User: How can a nanobody cover a surface where greasy side chains lie right beside acidic ones? It has to bury the former without stranding the latter away from water or hydrogen-bond partners. My target is a bacterial cupin domain-containing protein.

Target: MLREILTDRSDVLVRRVVLEPGEAMPWHTDPCRRFTVVVRGERIAIEFRDSGERITVPVHPGLADWDEPDPRVHRAVNDGTVPYEEVVLFFRDPPGCDPQPEHPGSA

Starting nanobody: QVQLVESGGGLVQTGGSLRLSCAASGRTSSSYTMGWFRQAPGKEREFVSSISASGGNTFYANSVKGRFTISRDNAKNTVYLQMNSLKAEDTAVYYCAASSWSFLGRTYPELYNYWGQGTQVTVSS

A model of the two together, with the target as the first chain:
């Protein structure tokens, strides 16, 4: 997994991630409101740790929208055959939220 | 932290129309994907329609395409389901739901965090 902080400000953190086919992000929560832009990819899976549920979702370059905070522990997995790349803008909203909780060198 | 209240259900004849409304309260946000699900007696809850946070992406179950239209008014924190050409098979309790997962929330009930209590729609001949 490639992970790069593009900017880190008092109001927003911007992160780029690249997942190779079959690669997963670490387990995490999302306490901040965020805006996600898919740069490339075809399909991701969202896995929920506590329920064991797995949902496969088609994506495409330019797919973008807002996401609200979510307390469920989850991870994205590249379920496609090509690299998956996203840029996420983490807004520090609600105030005091941690945009990258439990991130021991990944996130 | 989001509460959802459905309204607009009722009894209608086959071929008729109804408009369901879902008012969101608590933490208001245009960042939620909003969806409609339904459950008929003895059946599992099924996806009906959803609209992305931005309002730019709409999804419909095959059984309702061309008859139902989802829309949202973010200034009022309200989502609507216009149901036309109603059939007996549309009889169900209709649930509004909100997902913290915008474009990923689509049709997957597992991604919906908040649910309304439901409104009954009954289509009679």
């Amino acid at each position: 997994m490639l992970r790069e902080i593009l900017t880190d400000r008092s109001d927003v953190l911007v992160r780029r991630v690249v997942l190779e086919p079959g690669e997963a992000m670490p387990w995490h929560t999302d306490p901040c409101r965020r805006f996600t832009v898919v740069v490339r990819g075809e399909r991701i899976a969202i896995e929920f740790r506590d329920s064991g549920e797995r949902i496969t979702v088609p994506v495409h370059p330019g797919l973008a929208d807002w996401d609200e905070p979510d307390p469920r522990v989850h991870r994205a997995v590249n379920d496609g055959t090509v690299p998956y790349e996203e840029v996420v803008l983490f807004f520090r909203d609600p105030p005091g939220c941690d945009p990258q909780p439990e991130h021991p060198g990944s996130a | 932290q989001v509460q959802l209240v459905e309204s607009g259900g009722g009894l209608v004849q086959t071929g008729g129309s109804l408009r369901l409304s879902c008012a969101a309260s608590g933490r208001t946000s245009s960042s939620y994907t909003m969806g409609w699900f339904r459950q008929a007696p003895g059946k599992e809850r099924e996806f009906v329609s959803s609209i992305s946070a931005s309002g730019g992406n709409t999804f419909y179950a095959n059984s309702v395409k061309g008859r139902f239209t989802i829309s949202r008014d973010n200034a009022k924190n309200t989502v609507y389901l216009q149901m036309n050409s109603l059939k007996a098979e549309d009889t169900a309790v209709y649930y509004c739901a909100a997902s913290s997962w915008s474009f990923l929330g689509r049709t997957y009930p597992e991604l919906y965090n908040y649910w309304g209590q439901g409104t009954q729609v009954t289509v009679s001949s």

Expert: The starting design relies mostly on CDR3. Its W101, F103 and L104 lie on hydrophobic residues of the target's strands, while S100, S102 and N113 hydrogen-bond to the acidic stretch from target D65 to D70. Numbering is sequential along each chain, not an antibody scheme. Every structure and effect on binding here is computed, not measured. The best design so far is the parent.

User: Is the S31R, N57R, E110Q variant better, worse or the same as the start?

Expert: Better, by prediction, so it becomes the parent. In CDR1, S31 hydrogen-bonds to target E68, whereas R31 forms salt bridges with target E68 and D93, despite lying against target R33. Position 57 in CDR2 has no steady contact before or after. In CDR3, Q110 keeps the contacts of E110 without placing a negative charge beside target E53. The salt bridges plausibly help, but no edit is isolated.

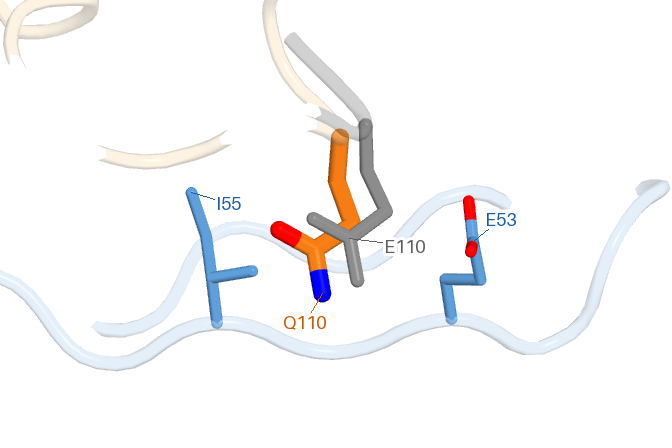
E110Q beside target E53 and I55, with the old side chain gray, the new one orange and target residues blue. In every panel, a dashed line is a polar contact in that particular model; only those that persist from model to model count as bonds in the text.

User: Would ordering L104Y, R106I and Y108F give me a better binder?

Expert: No, a worse one is predicted, and the parent stays. Y104 keeps leucine's contacts with target I44, I46 and V57 and adds a hydrogen bond to target Y84. I106 loses arginine's glancing touch on target L63, and F108 rests on target I55 and V57 as tyrosine does. These contacts don't explain the decline.

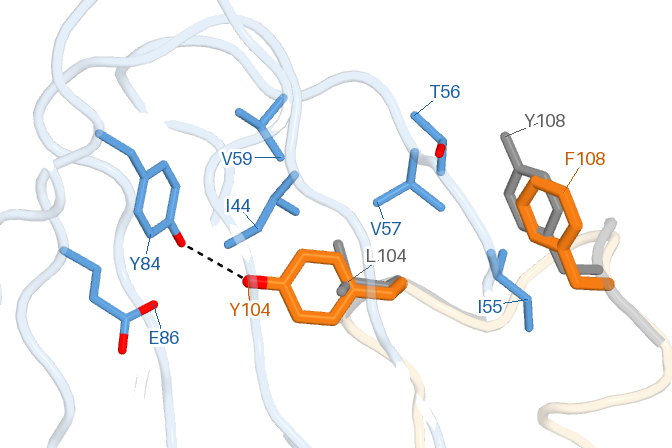
L104Y and Y108F among target I44, I55, V57 and Y84.

User: Does S100G tighten or loosen the modelled complex?

Expert: Neither, predicted binding is about unchanged, and S100 stays. Glycine gives up serine's packing against target E68 and its hydrogen bond to target D70, but keeps the backbone bond with E68. That suggests the serine side chain contributes little.

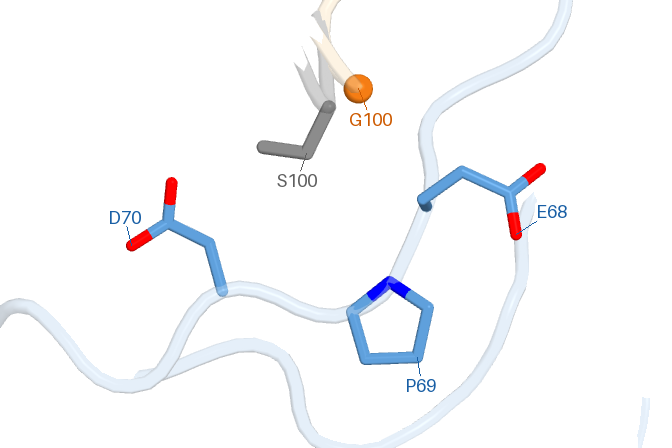
S100G beside target E68, P69 and D70.

User: Is N113E an improvement over the parent?

Expert: No, it's a predicted step backward. N113, late in CDR3, hydrogen-bonds to target D70. Glutamate instead puts a negative charge beside that aspartate, and binder S100 loses its own bond to D70. A new salt bridge with target R72 apparently cannot compensate.

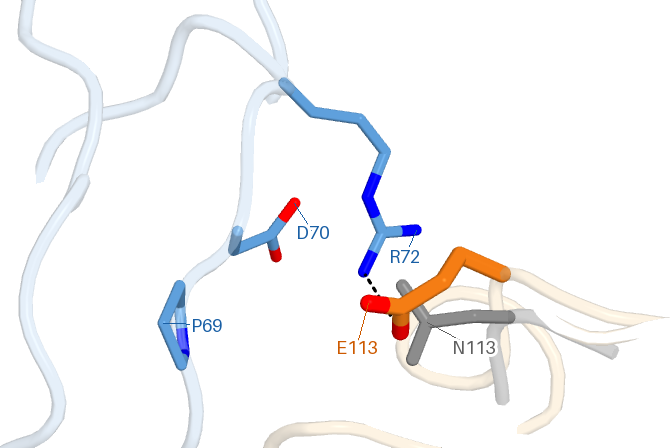
N113E near target P69, D70 and R72.

User: Is S100F with S102K and F103K better, worse or the same?

Expert: Far worse, as modelled. F103 spreads over target T36, V38, L63, A64 and D65. Lysine covers only T36 and L63 of these and loses the backbone bond with target W66. K102 gains a salt bridge with target E68, and F100 trades a hydrogen bond to target D70 for packing. Replacing a ring with a charge on a largely hydrophobic patch is a likely cost, though all three edits may contribute.

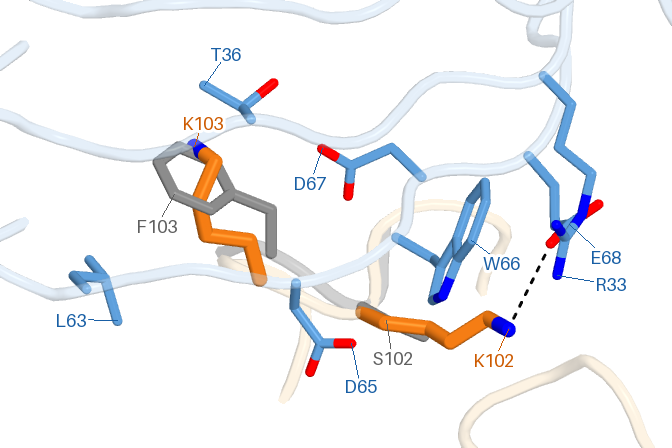
F103K and S102K with target T36, L63, D65, W66 and E68.

User: Would T33L with S102G give me a better binder?

Expert: Yes, a better one is expected, and both edits carry forward. Position 33 in CDR1 has no steady target contact either way. G102 keeps serine's backbone bonds to target W66 and D67, while binder R106 gains a hydrogen bond to the backbone of target P58. Glycine may let CDR3 settle more easily, or leucine may support the loop from within. The contacts don't decide it.

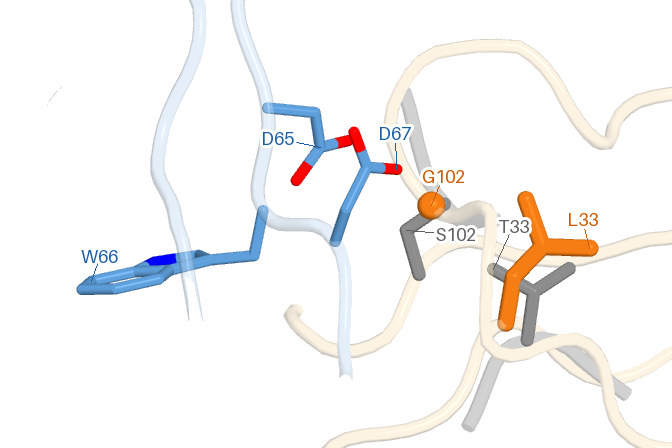
S102G and T33L with target D65, W66 and D67.

User: Does Q110K tighten or loosen the complex?

Expert: It loosens the modelled complex. Like glutamine, lysine lies against target E53 and I55 and bonds through its backbone to target R72. It even adds a salt bridge with E53, so the contacts leave the loss unexplained. An extra charge pair is no guarantee of a gain.

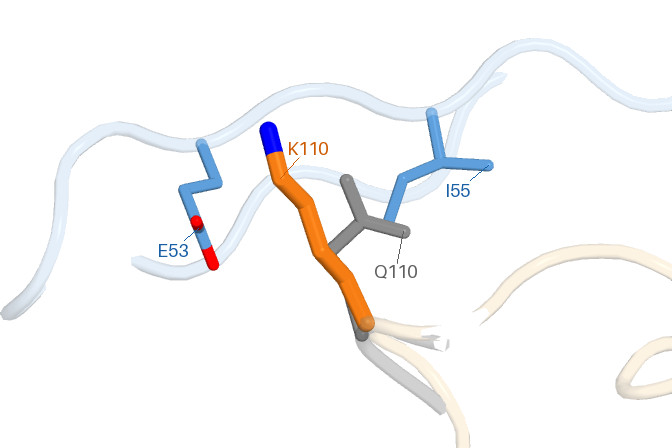
Q110K beside target E53 and I55.

User: Is going back with Q110E an improvement?

Expert: No, it's predicted to be on par, so Q110 stays. Glutamate keeps the same contacts, and its closeness to the like charge of target E53 carries no evident cost. This suggests the first variant's gain owes more to one or both arginines than to E110Q.

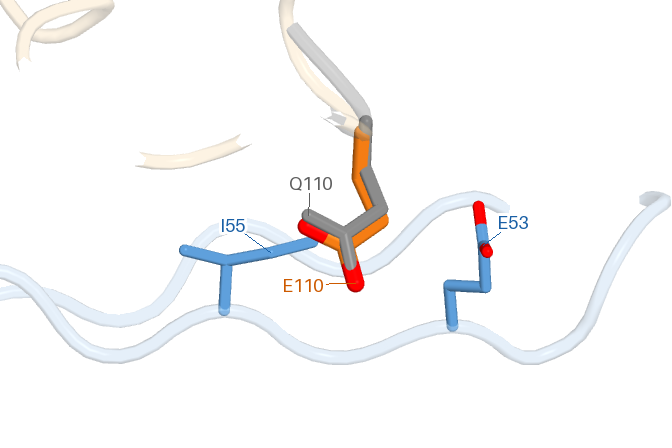
Q110E beside target E53 and I55.

User: How does S100D with G102L and N113W compare with the parent?

Expert: It is predicted to be far worse. The parent's residues at these positions hydrogen-bond to target W66, D67, E68 and D70, but the variant has no reliable placement, so its contacts can't be read. An added acid near target D70 and extra bulk along that stretch are possible causes.

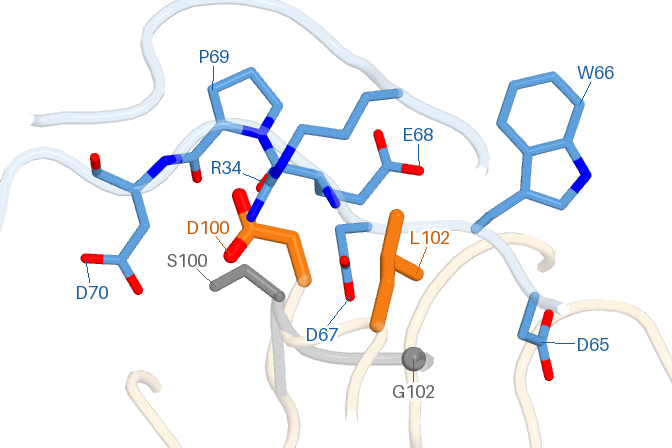
G102L and S100D laid onto the parent's pose, near target R34 and D65 through D70.

User: Would ordering R31G with R106F get me a better binder?

Expert: No, a far worse one, by prediction. G31 only grazes target W66 and E68, losing arginine's salt bridges to target E68 and D93. F106 finds no steady partner, whereas R106 lies on target V57 and bonds to the backbone of target P58. Either lost attachment, or both, could explain the drop.

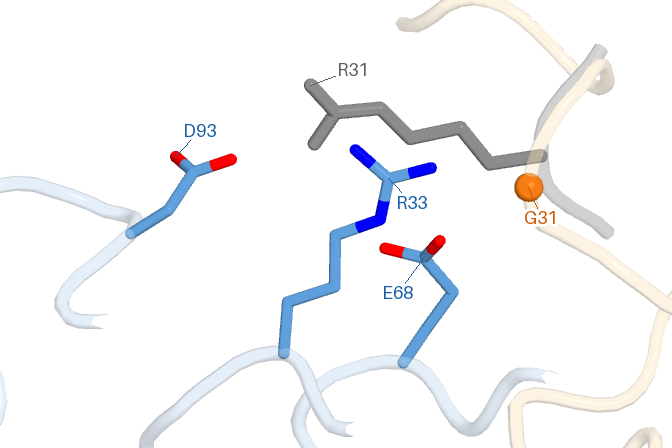
R31G with target R33, E68 and D93.

User: In the model, does L111F tighten or loosen the complex?

Expert: It tightens the predicted complex, and F111 joins the parent. Leucine at this CDR3 position touches target F48 and I55. Phenylalanine keeps both and also reaches target I46 and V57. The gain belongs to this single edit, probably because the broader ring covers more of the hydrophobic strand surface.

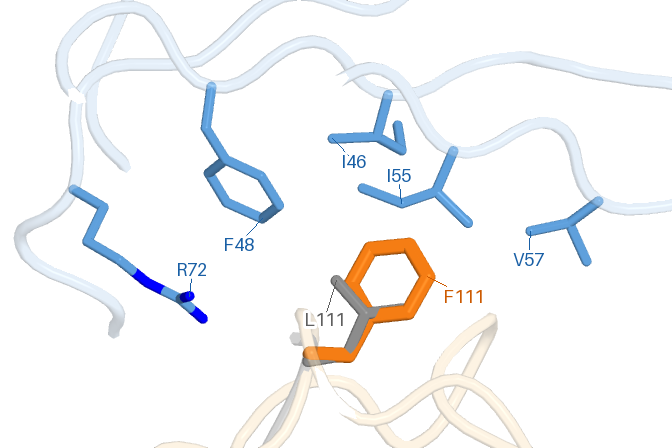
L111F among target I46, F48, I55 and V57.

User: Is S100R with G102T an improvement?

Expert: No, it's a large predicted step backward. R100 merely brushes target R72. T102 gives up glycine's backbone bonds to target W66 and D67 and takes over the contacts S100 makes with target E68 and D70. The loop appears to slip out of register, though neither edit alone can be blamed.

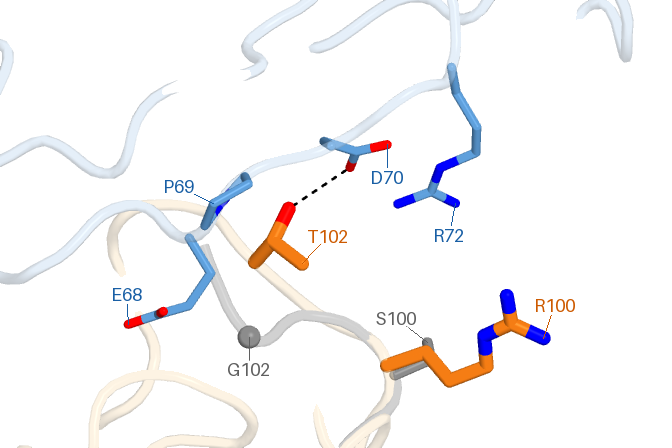
G102T and S100R near target E68, D70 and R72, with the parent laid onto the variant's pose.

User: Is the R31I, Y32P, L104N variant better, worse or the same?

Expert: Far worse, as computed. I31 loses the salt bridges to target E68 and D93, while P32 still touches E68 as tyrosine does. N104 leaves leucine's patch of target I44, I46 and V57 for target L63 and the backbone of P58. Binder F103 also loses its backbone bond with target W66. A polar amide probably suits that greasy patch poorly, but the CDR1 edits may matter too.

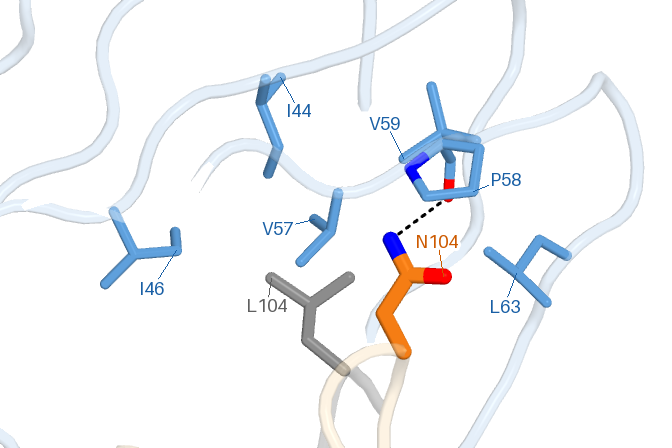
L104N among target I44, I46, V57, P58 and L63.

User: Would S52A give me a better binder?

Expert: No, an equivalent one is expected, and S52 stays. Serine and alanine at this CDR2 position both just skim target D65, so the hydroxyl seems dispensable in this parent.

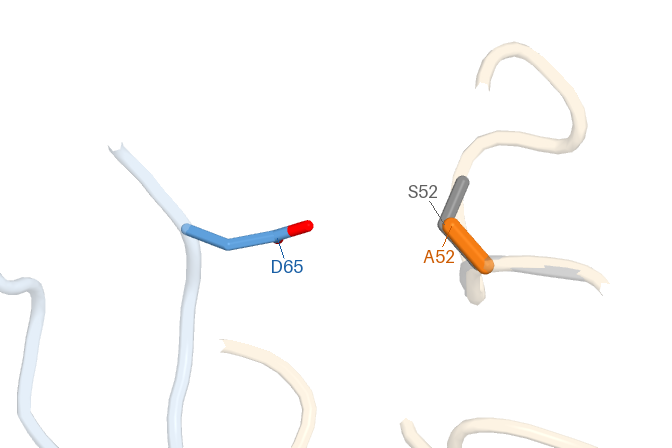
S52A beside target D65.

User: Do F103S, Y108L and N113R together tighten or loosen the complex?

Expert: They greatly loosen the modelled complex. S103 hydrogen-bonds to target D67 but loses all of the ring's packing. L108 scarcely reaches target I55 and V57, where tyrosine rests. R113 exchanges asparagine's bond to target D70 for contacts with target P69 and P71. Elsewhere, binder R106 gains a salt bridge with target D65, while binder R31 loses its bridge with target E68. The new polar contacts seem a poor substitute for the lost hydrophobic cover.

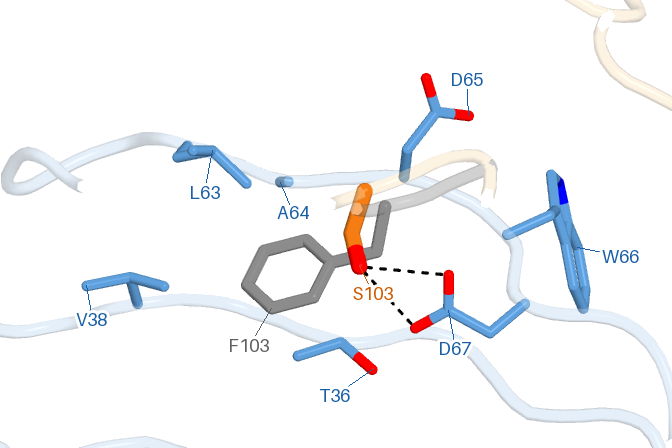
F103S with target T36, V38, L63, D65 and D67.

User: Is R31G with R106S and F111L an improvement?

Expert: No, the prediction is a large step backward. G31 again forfeits its salt bridges, S106 lets go of target V57 and P58, and L111 keeps only target F48 of the ring's partners. In CDR2, S52 and S54 gain hydrogen bonds to target D65, but R57 loses the salt bridge it makes with D65 in this parent. Undoing L111F probably accounts for part of the loss.

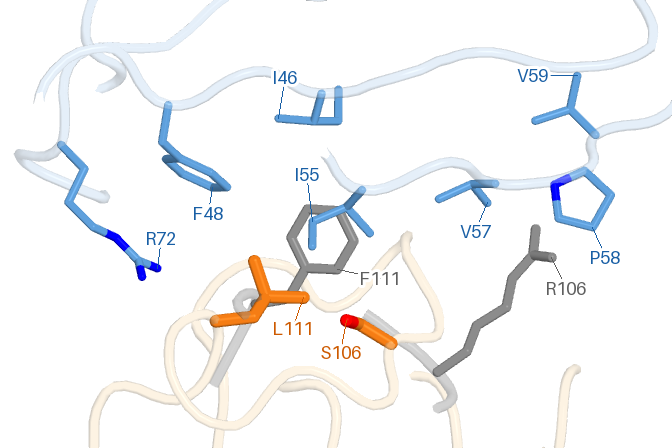
F111L and R106S with target I46, F48, I55, V57 and P58.

User: Is R31Y with S100K and W101G better, worse or the same?

Expert: Far worse, by prediction, with no dependable bound arrangement to inspect. In the parent, W101 lies against target I46, F48, D70 and H74 and hydrogen-bonds to D70, serving both the greasy and acidic surfaces. Glycine has no side chain to do that, and tyrosine cannot replace the salt bridges of R31. This variant can't separate those losses from any effect of K100.

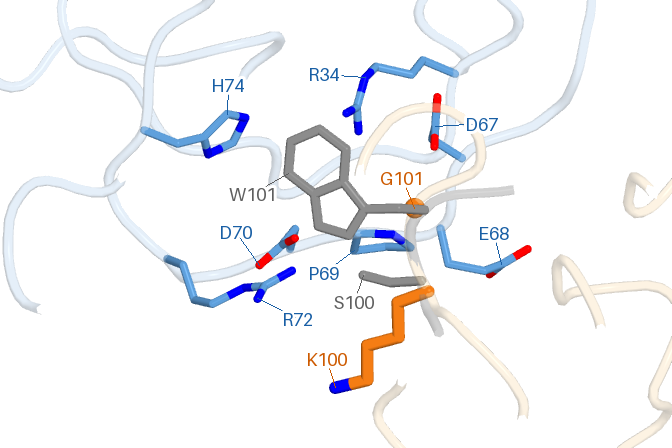
W101G and S100K near target E68, D70, R72 and H74.

User: Would S100K alone give me a better binder?

Expert: No, an equivalent one is predicted, so S100 stays. Lysine keeps the backbone bond and packing with target E68 and leans on target D70 without serine's hydrogen bond. Since glycine is tolerated too, the backbone seems to matter most here. It also points to W101G, R31Y or both as the source of the previous variant's loss.

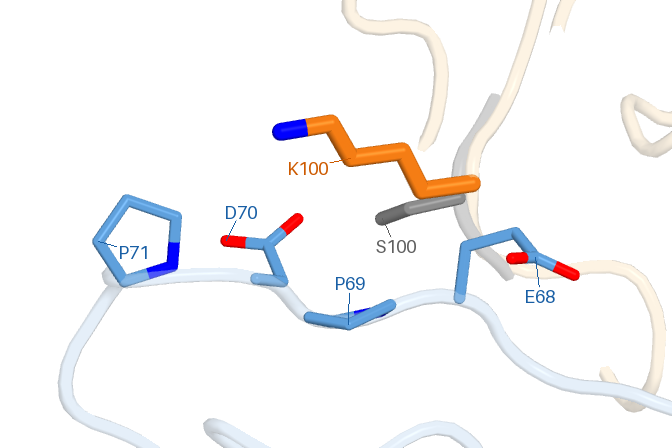
S100K beside target E68, P69, D70 and P71.

User: Which design is best overall?

Expert: The one carrying S31R, T33L, N57R, S102G, E110Q and L111F. It is predicted to bind far better than the start, with a confidently modelled interface.

Final nanobody: QVQLVESGGGLVQTGGSLRLSCAASGRTSSRYLMGWFRQAPGKEREFVSSISASGGRTFYANSVKGRFTISRDNAKNTVYLQMNSLKAEDTAVYYCAASSWGFLGRTYPQFYNYWGQGTQVTVSS

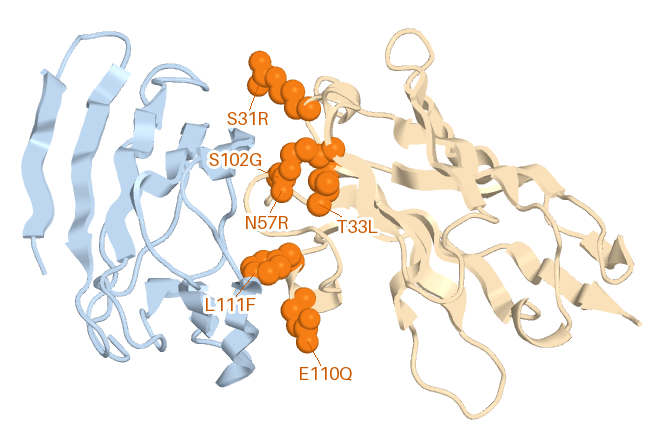
The whole final complex, with the target pale blue, the binder pale orange and side chains that differ from the start as orange spheres.

User: What does this target want from a binder?

Expert: The predictions favor a CDR3 that lays large hydrophobic side chains across the target's strands: W101 on target I46, F48 and H74, F103 on target T36, V38 and L63, L104 on target I44, I46 and V57, and Y108 and F111 around target I55 and V57. The evidence is cleanest for F111, since the others change only in combinations.

Along the acidic stretch, they favor backbone hydrogen bonds from binder positions 100, 102 and 103, a small residue at 102, and a neutral asparagine at 113 facing target D70. Around that core, the favored design has R31 pairing with target E68 and D93, R57 with target D65, and R106 reaching the backbone of target P58. Binder position 100 tolerates glycine or lysine, 52 alanine, and 110 glutamate.

The predictions argue against glutamate at 113 and lysine at 110, despite the salt bridge each adds. They also disfavor combinations that enlarge 102, remove R31, or put small or polar residues in place of the hydrophobic ones in CDR3.